Interviewer: The target is a DUF433 domain-containing protein from Chloroflexota: MELILEKHIERTPEVRSGKPRIAGRRITVSDIIIWHFRMGLSLEEIAVKYDLSLSAVYAAVSYYFDHKDEIDAEIDAGQLFYEEQKQRSPSLLKEARIFVNGY

The starting design is a 72-residue minibinder: SKEELKQGVKNALALIKDGYAAQASRMASDLREEFKGDKRAEKILDKLEEILKDQSEDKFEKQAKELMEAVN

Computed backbone of the complex, before any changes:
């Protein structure tokens, strides 16, 4: 049986620590998942905003569901790093938003 | 304030550098809302969004340096 899907997802050990990503781009599968499922952007909006083919965006979603534990772990690690970066912000409004949204 | 914008942009660039583009875009969106109506800040944040769209490793360090100079 031959696989009939173009290669849209790649990983390279030296690039983004080997994170699965859109072929030829820095955008990772976890980025697509966060934009869509956590931030509410449609897949079409993501494709337009980041100049990606719809095929590549859908391939990232397909990859996610086949590798869910791996990608969820990457997202969790990124959330911790994001929280560290936000702690450097002097804005009290951002601190209040963190308490509401980030736990 | 200018110092809040500068630190926010620096934090977003650190996220991009470490491979967390989605988190950086979230931070950029928060900054854009915070500085809504500030034309200088909006121009700076437009440049940050362009870095988010650019996928070349060769260009990132140059673009980030230029952006940090502009935000000062």

Where do they meet?

Designer: Binder helices 1 and 2 lie against the target helix carrying Phe81, Tyr82 and Gln85, and helix 2 also reaches target Asp31 and Trp35. Binder Gln55, Glu57 and Phe60 meet an arginine-rich target loop. All structures and binding effects described here are computed predictions rather than measurements.

Interviewer: Would R26N in the binder disrupt binding?

Designer: Yes, predicted binding weakens. Binder Arg26, in helix 2, lies against target Tyr82 and hydrogen bonds to it. Asparagine keeps no lasting contact, probably because it is too short. Arginine stays.

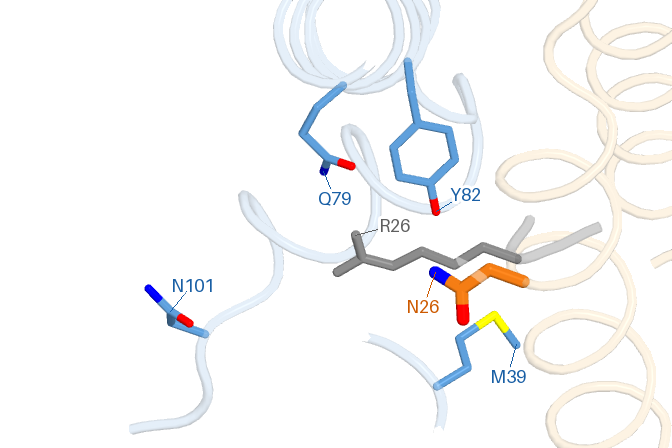
R26N near target Gln79 and Tyr82, with the old side chain gray, the new one orange and target residues blue. Each close-up shows one of several predicted models, with close polar atoms joined by dashes; the description keeps to bonds found in a majority of the models.

Interviewer: Tell me if G19L/D30E compromises binding.

Designer: Yes, severely, in the prediction. Binder Gly19, in a loop, only grazes target Arg16, Lys19, Thr28 and Asp31, while Asp30 in helix 2 grazes target Tyr82 and Lys86. The variant cannot be placed reliably. Leucine may crowd a turn suited to glycine, but this trial cannot separate the substitutions, and both are dropped.

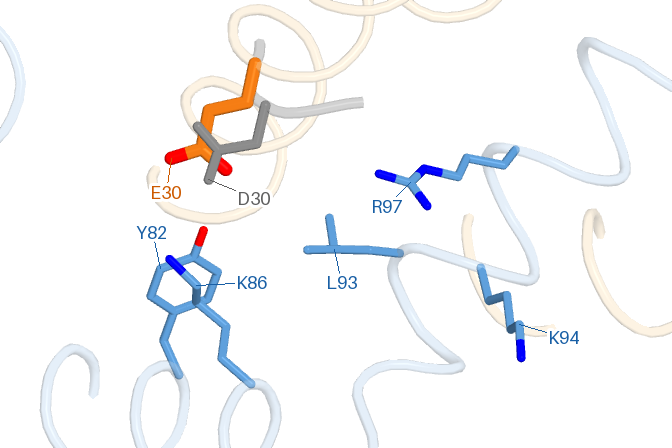
D30E near target Tyr82, Lys86 and Lys94.

Interviewer: Does E34K improve complementarity at the interface?

Designer: No, predicted binding is about the same. Either side chain at this helix 2 position only brushes target Ser91, which may be why reversing the charge matters little. The starting design remains the best so far.

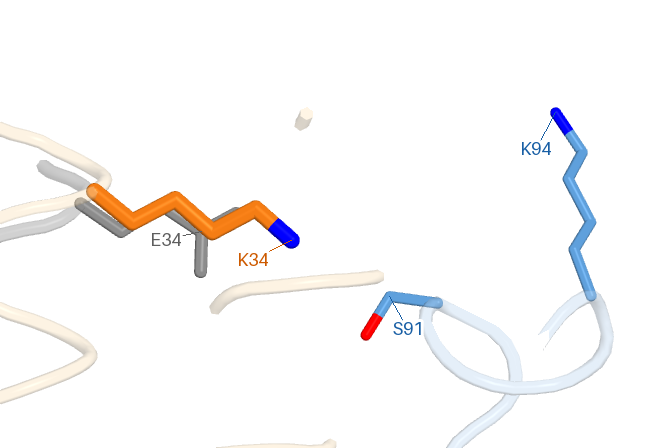
E34K near target Ser91 and Lys94.

Interviewer: Would N11S/S25E bind any differently from the best design so far?

Designer: Yes, it is predicted to bind more strongly. In helix 1, binder Asn11 hydrogen bonds to the backbone of target Gln85, and serine still bonds to and rests against that residue. In helix 2, binder Ser25 hydrogen bonds to target Trp35. The longer, negative glutamate keeps that bond, adds one to target Tyr50 and forms a salt bridge with target Lys49. That reach plausibly helps, though neither substitution is tested alone. Both carry forward.

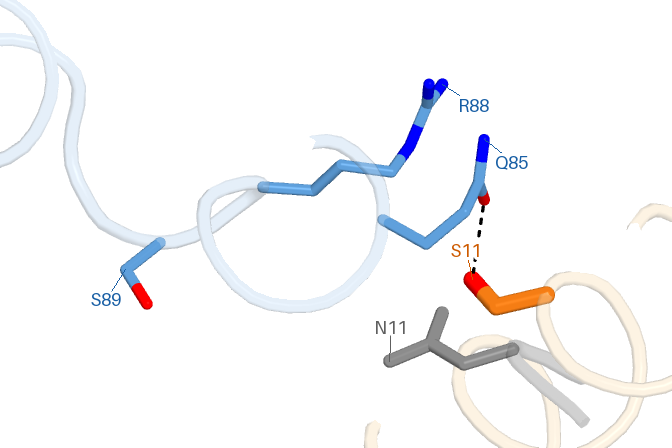
N11S near target Gln85, Arg88 and Ser89.

Interviewer: State whether L52P/E57M is favourable or unfavourable for binding.

Designer: Strongly unfavourable, by prediction. Binder Glu57, in helix 4, forms salt bridges with target Arg16, Arg21 and Arg26, which neutral methionine cannot do. Binder Leu52 hardly reaches target Tyr50, but proline could distort helix 3. Either might explain why no dependable bound arrangement emerges. Neither is kept.

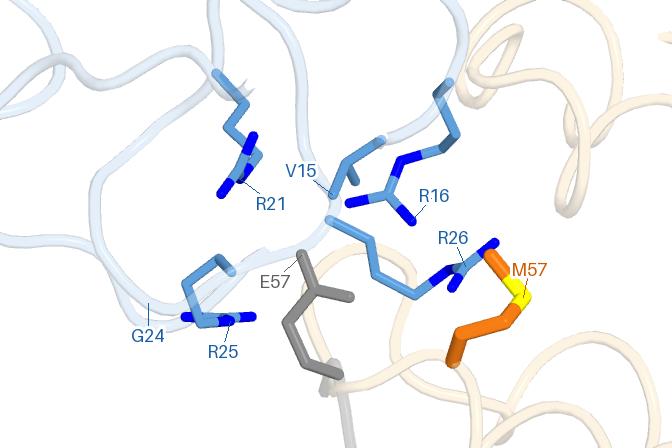
E57M laid onto the earlier design's pose, near target Arg16, Arg21 and Arg26.

Interviewer: Would Y20W/E25D disrupt binding?

Designer: Yes, predicted binding falls sharply. In the binder's loop, tryptophan retains Tyr20's contacts with target Lys19, Ala77, Gly78 and Phe81 and adds Glu74. Binder Asp25 keeps the hydrogen bonds to target Trp35 and Tyr50 but loses the Lys49 salt bridge. The shorter acid or bulkier ring may fit poorly, though the contacts hardly explain so large a drop. The pair is discarded.

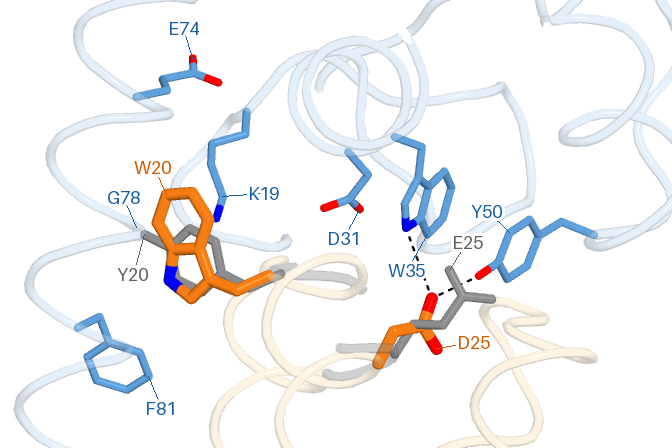
Y20W/E25D near target Lys19, Trp35, Tyr50, Glu74 and Phe81.

Interviewer: Tell me if S11N/Q23G compromises binding.

Designer: Yes, binding is expected to weaken. Binder Asn11 regains its original bond to the backbone of target Gln85. In helix 2, Gln23 rests against target Gly78 and Tyr82, whereas glycine scarcely reaches Tyr82. Binder Tyr20 also leaves target Lys19, Ala77 and Phe81 for Ile34. Glycine may leave a gap and loosen the helix, although the reversion could contribute. Neither carries forward.

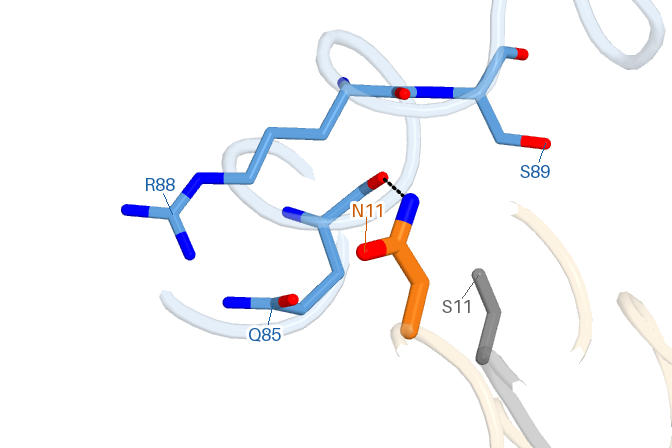
S11N near target Gln85, Arg88 and Ser89.

Interviewer: Does Q7L/L52Y improve complementarity?

Designer: No, modelled binding worsens. Binder Gln7, in helix 1, lies against target Arg88, while leucine only skims Arg88 and Ser89. In helix 3, Tyr52 loses leucine's faint touch on target Tyr50, although binder Lys53 gains contact with target Lys49 and Tyr50. A polar side chain may suit the charged Arg88 better, but the effects are entangled. Both are dropped.

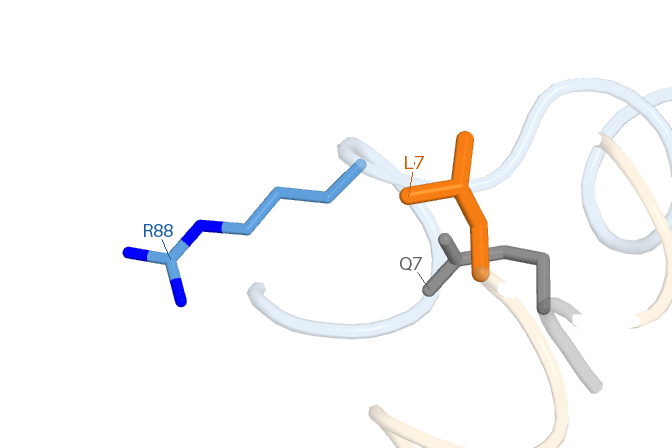
Q7L beside target Arg88.

Interviewer: Would L15I/F60S bind any differently from the best design so far?

Designer: Yes, far more weakly, the prediction says. Binder Leu15, in helix 1, nestles against target Phe81 and Tyr82, and Phe60, in helix 4, lies against target Arg26. The variant has no trustworthy placement. Isoleucine branches closer to the backbone and serine removes an aromatic surface, so either patch could suffer. Neither is kept.

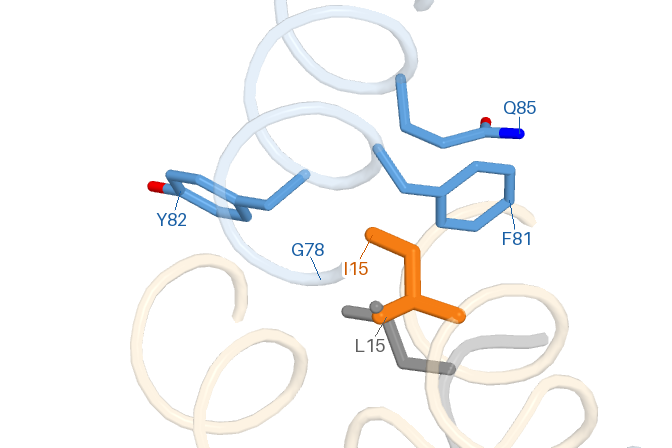
L15I near target Phe81, Tyr82 and Gln85.

Interviewer: State whether A21L/E57R is favourable or unfavourable.

Designer: Very unfavourable for predicted binding. In helix 2, Leu21 keeps alanine's backbone hydrogen bond to target Asp31 and adds contact with Ile27 and Trp35. Binder Arg57 exchanges glutamate's arginine salt bridges for one with target Glu10, and puts positive charge beside target Arg21. Binder Lys53 and Asp54 also lose backbone bonds to target Arg25. Repulsion is a likely contributor, though leucine may share the blame. Both are discarded.

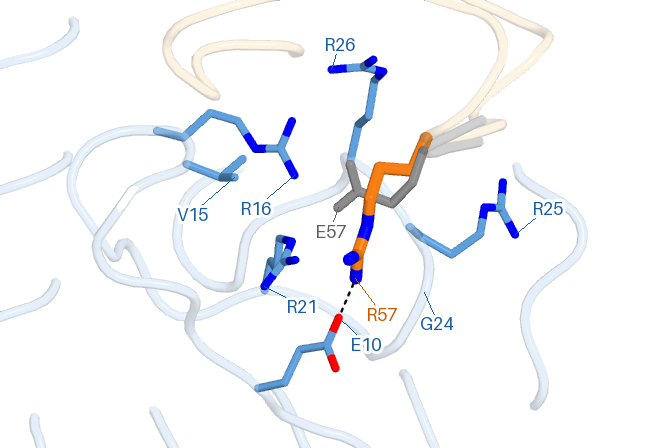
E57R near target Glu10, Arg16, Arg21 and Arg26.

Interviewer: Would A14G/E57Y disrupt binding?

Designer: Yes, computed binding is much weaker. Binder position 14 only brushes target Phe81 either way, though glycine may destabilise helix 1. Binder Tyr57 touches target Val15 and bonds backbone to backbone with target Gly24, but these contacts probably cannot replace the lost salt bridges. Neither substitution stays.

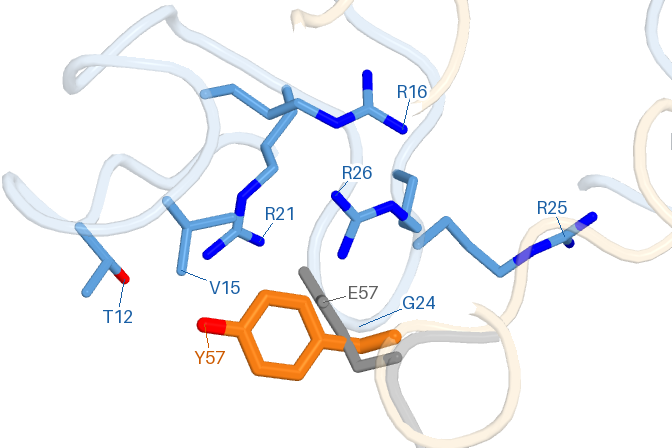
E57Y near target Val15, Arg16, Arg21 and Gly24.

Interviewer: Tell me if A21F compromises binding.

Designer: Yes, it does in the prediction. Phenylalanine leans on target Trp35 but loses alanine's backbone hydrogen bond to target Asp31. Backbone bonds from binder Ile16 and Lys17 to target Arg26 vanish too, as does binder Glu25's salt bridge. The large ring seems to displace its neighbours, and it is not kept.

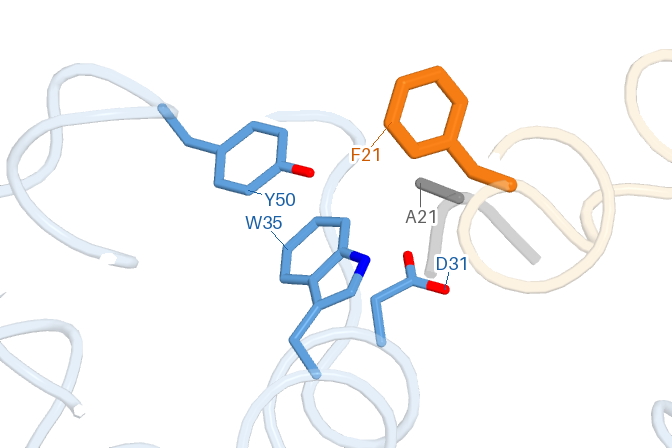
A21F near target Asp31, Trp35 and Tyr50.

Interviewer: Does L15F improve complementarity?

Designer: No, predicted binding worsens greatly. Binder Leu15 fits against target Phe81 and Tyr82, whereas the phenylalanine variant finds no convincing position on the target. Together with the trial containing isoleucine, this suggests that shape matters here beyond hydrophobicity. Leucine stays.

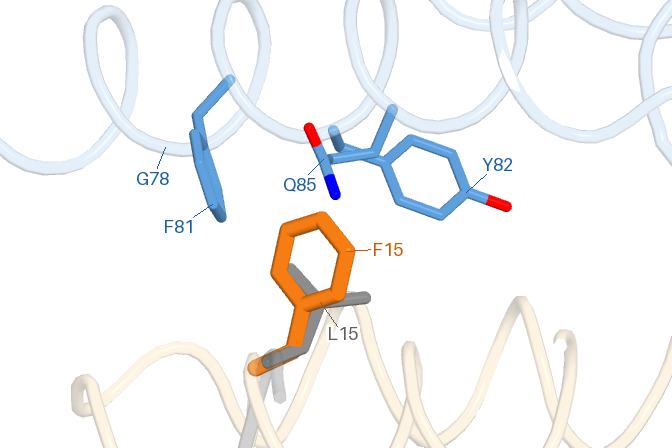
L15F near target Gly78, Phe81 and Tyr82.

Interviewer: Would E57V bind any differently from the best design so far?

Designer: Yes, it is expected to bind far more weakly. Valine contacts target Gly24 and Arg25 but gives up the salt bridges to Arg16, Arg21 and Arg26. Binder Lys53 also loses its backbone bond to target Arg25. As a lone substitution, this is the clearest sign that the positive loop prefers a negative partner. Glutamate stays.

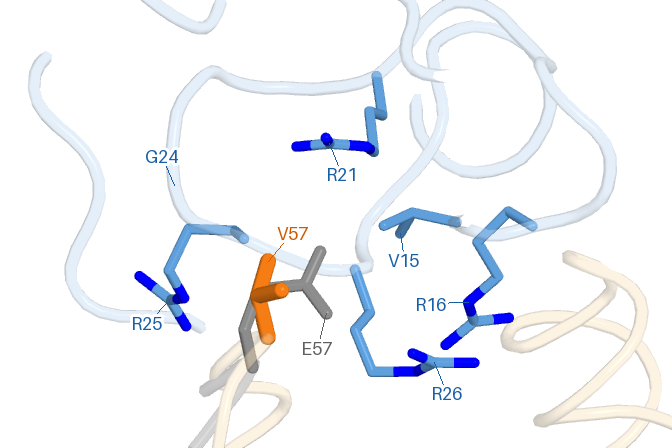
E57V near target Arg16, Arg21, Gly24 and Arg25.

Interviewer: State whether I16A is favourable or unfavourable.

Designer: Favourable for predicted binding. This helix 1 position bonds through its backbone to target Arg26 before and after. Elsewhere, binder Glu4 gains contact with target Ser91, and binder Glu25 settles against target Trp35 and Tyr50 while losing its Lys49 salt bridge. A smaller side chain may let the binder seat better, but the local contacts don't explain the gain. I16A carries forward.

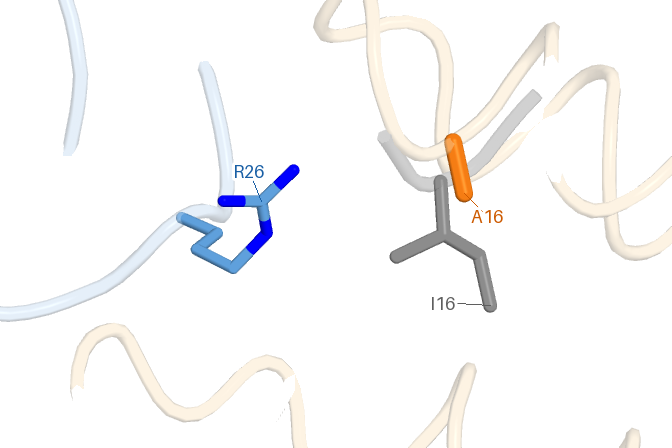
I16A beside target Arg26.

Interviewer: Would A21N/Q23N disrupt binding?

Designer: No, it enhances predicted binding. Binder Asn21 keeps alanine's backbone bond to target Asp31, while its side chain bonds to Asp31 and to both the backbone and side chain of target Arg26. Binder Asn23 retains glutamine's contact with target Tyr82 and turns simple contact with Gly78 into a hydrogen bond to its backbone. Compact amides, able to donate and accept hydrogen bonds, appear to suit these polar spots. The credit cannot be divided, and both carry forward.

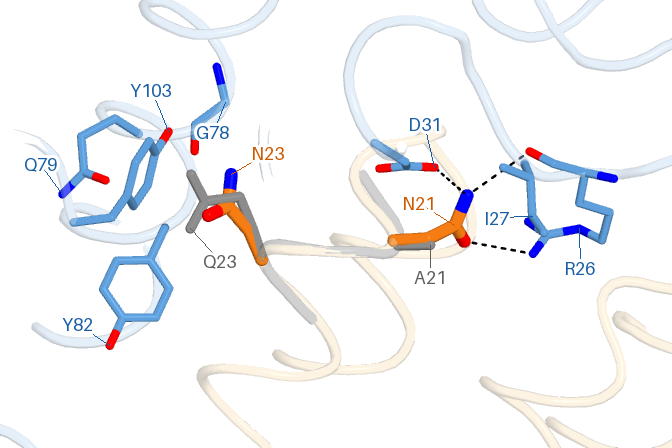
A21N/Q23N near target Arg26, Asp31, Gly78 and Tyr82.

Interviewer: Tell me if A16I/E57I compromises binding.

Designer: Yes, modelled binding weakens. Binder Ile16 touches target Arg26 but loses alanine's backbone bond to it. Binder Ile57 lies against target Gly24, Arg25 and Arg26, giving up salt bridges to Arg16 and Arg21. New backbone bonds elsewhere apparently don't compensate. Earlier trials suggest both substitutions could hurt, and neither is kept.

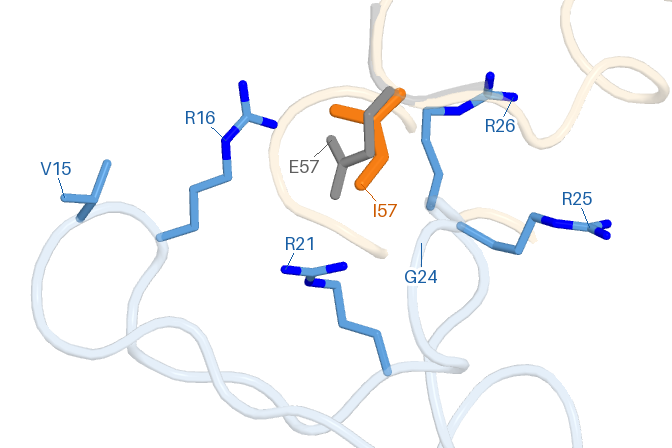
E57I near target Arg16, Arg21, Gly24 and Arg26.

Interviewer: Which design comes out best overall?

Designer: The one carrying N11S/I16A/A21N/Q23N/S25E, with a confidently modelled interface and far better predicted binding than the start: SKEELKQGVKSALALAKDGYNANAERMASDLREEFKGDKRAEKILDKLEEILKDQSEDKFEKQAKELMEAVN

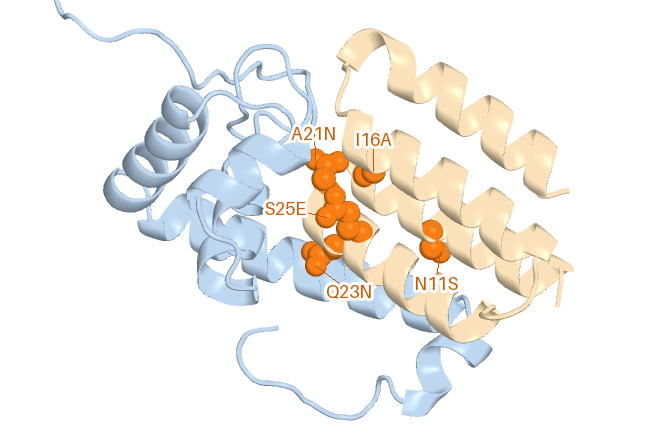
The final complex, with the target pale blue, the binder pale orange and side chains that differ from the start as orange spheres.

Interviewer: What does this target want from a binder?

Designer: The predictions favour a negative charge at binder position 57, facing the target's arginine-rich loop. Against the target helix bearing Phe81 and Tyr82, they favour binder Leu15 and the long Arg26, with Tyr20 and Met27 adding packing. Binder Glu25 reaches target Trp35 and Tyr50, and its salt bridge to Lys49 appears dispensable. They also favour a small alanine at binder position 16 and compact polar residues at 11, 21 and 23, although Ser11 with Glu25, and Asn21 with Asn23, are supported only as pairs.

They disfavour phenylalanine at binder positions 15 and 21, shortening binder Arg26, and hydrophobic or positive residues at 57. Paired trials also caution against putting glycine or proline into helices, enlarging binder Gly19 or Tyr20, and removing Phe60's ring. Added hydrophobic contact tends not to help predicted binding when it costs well-placed polar interactions.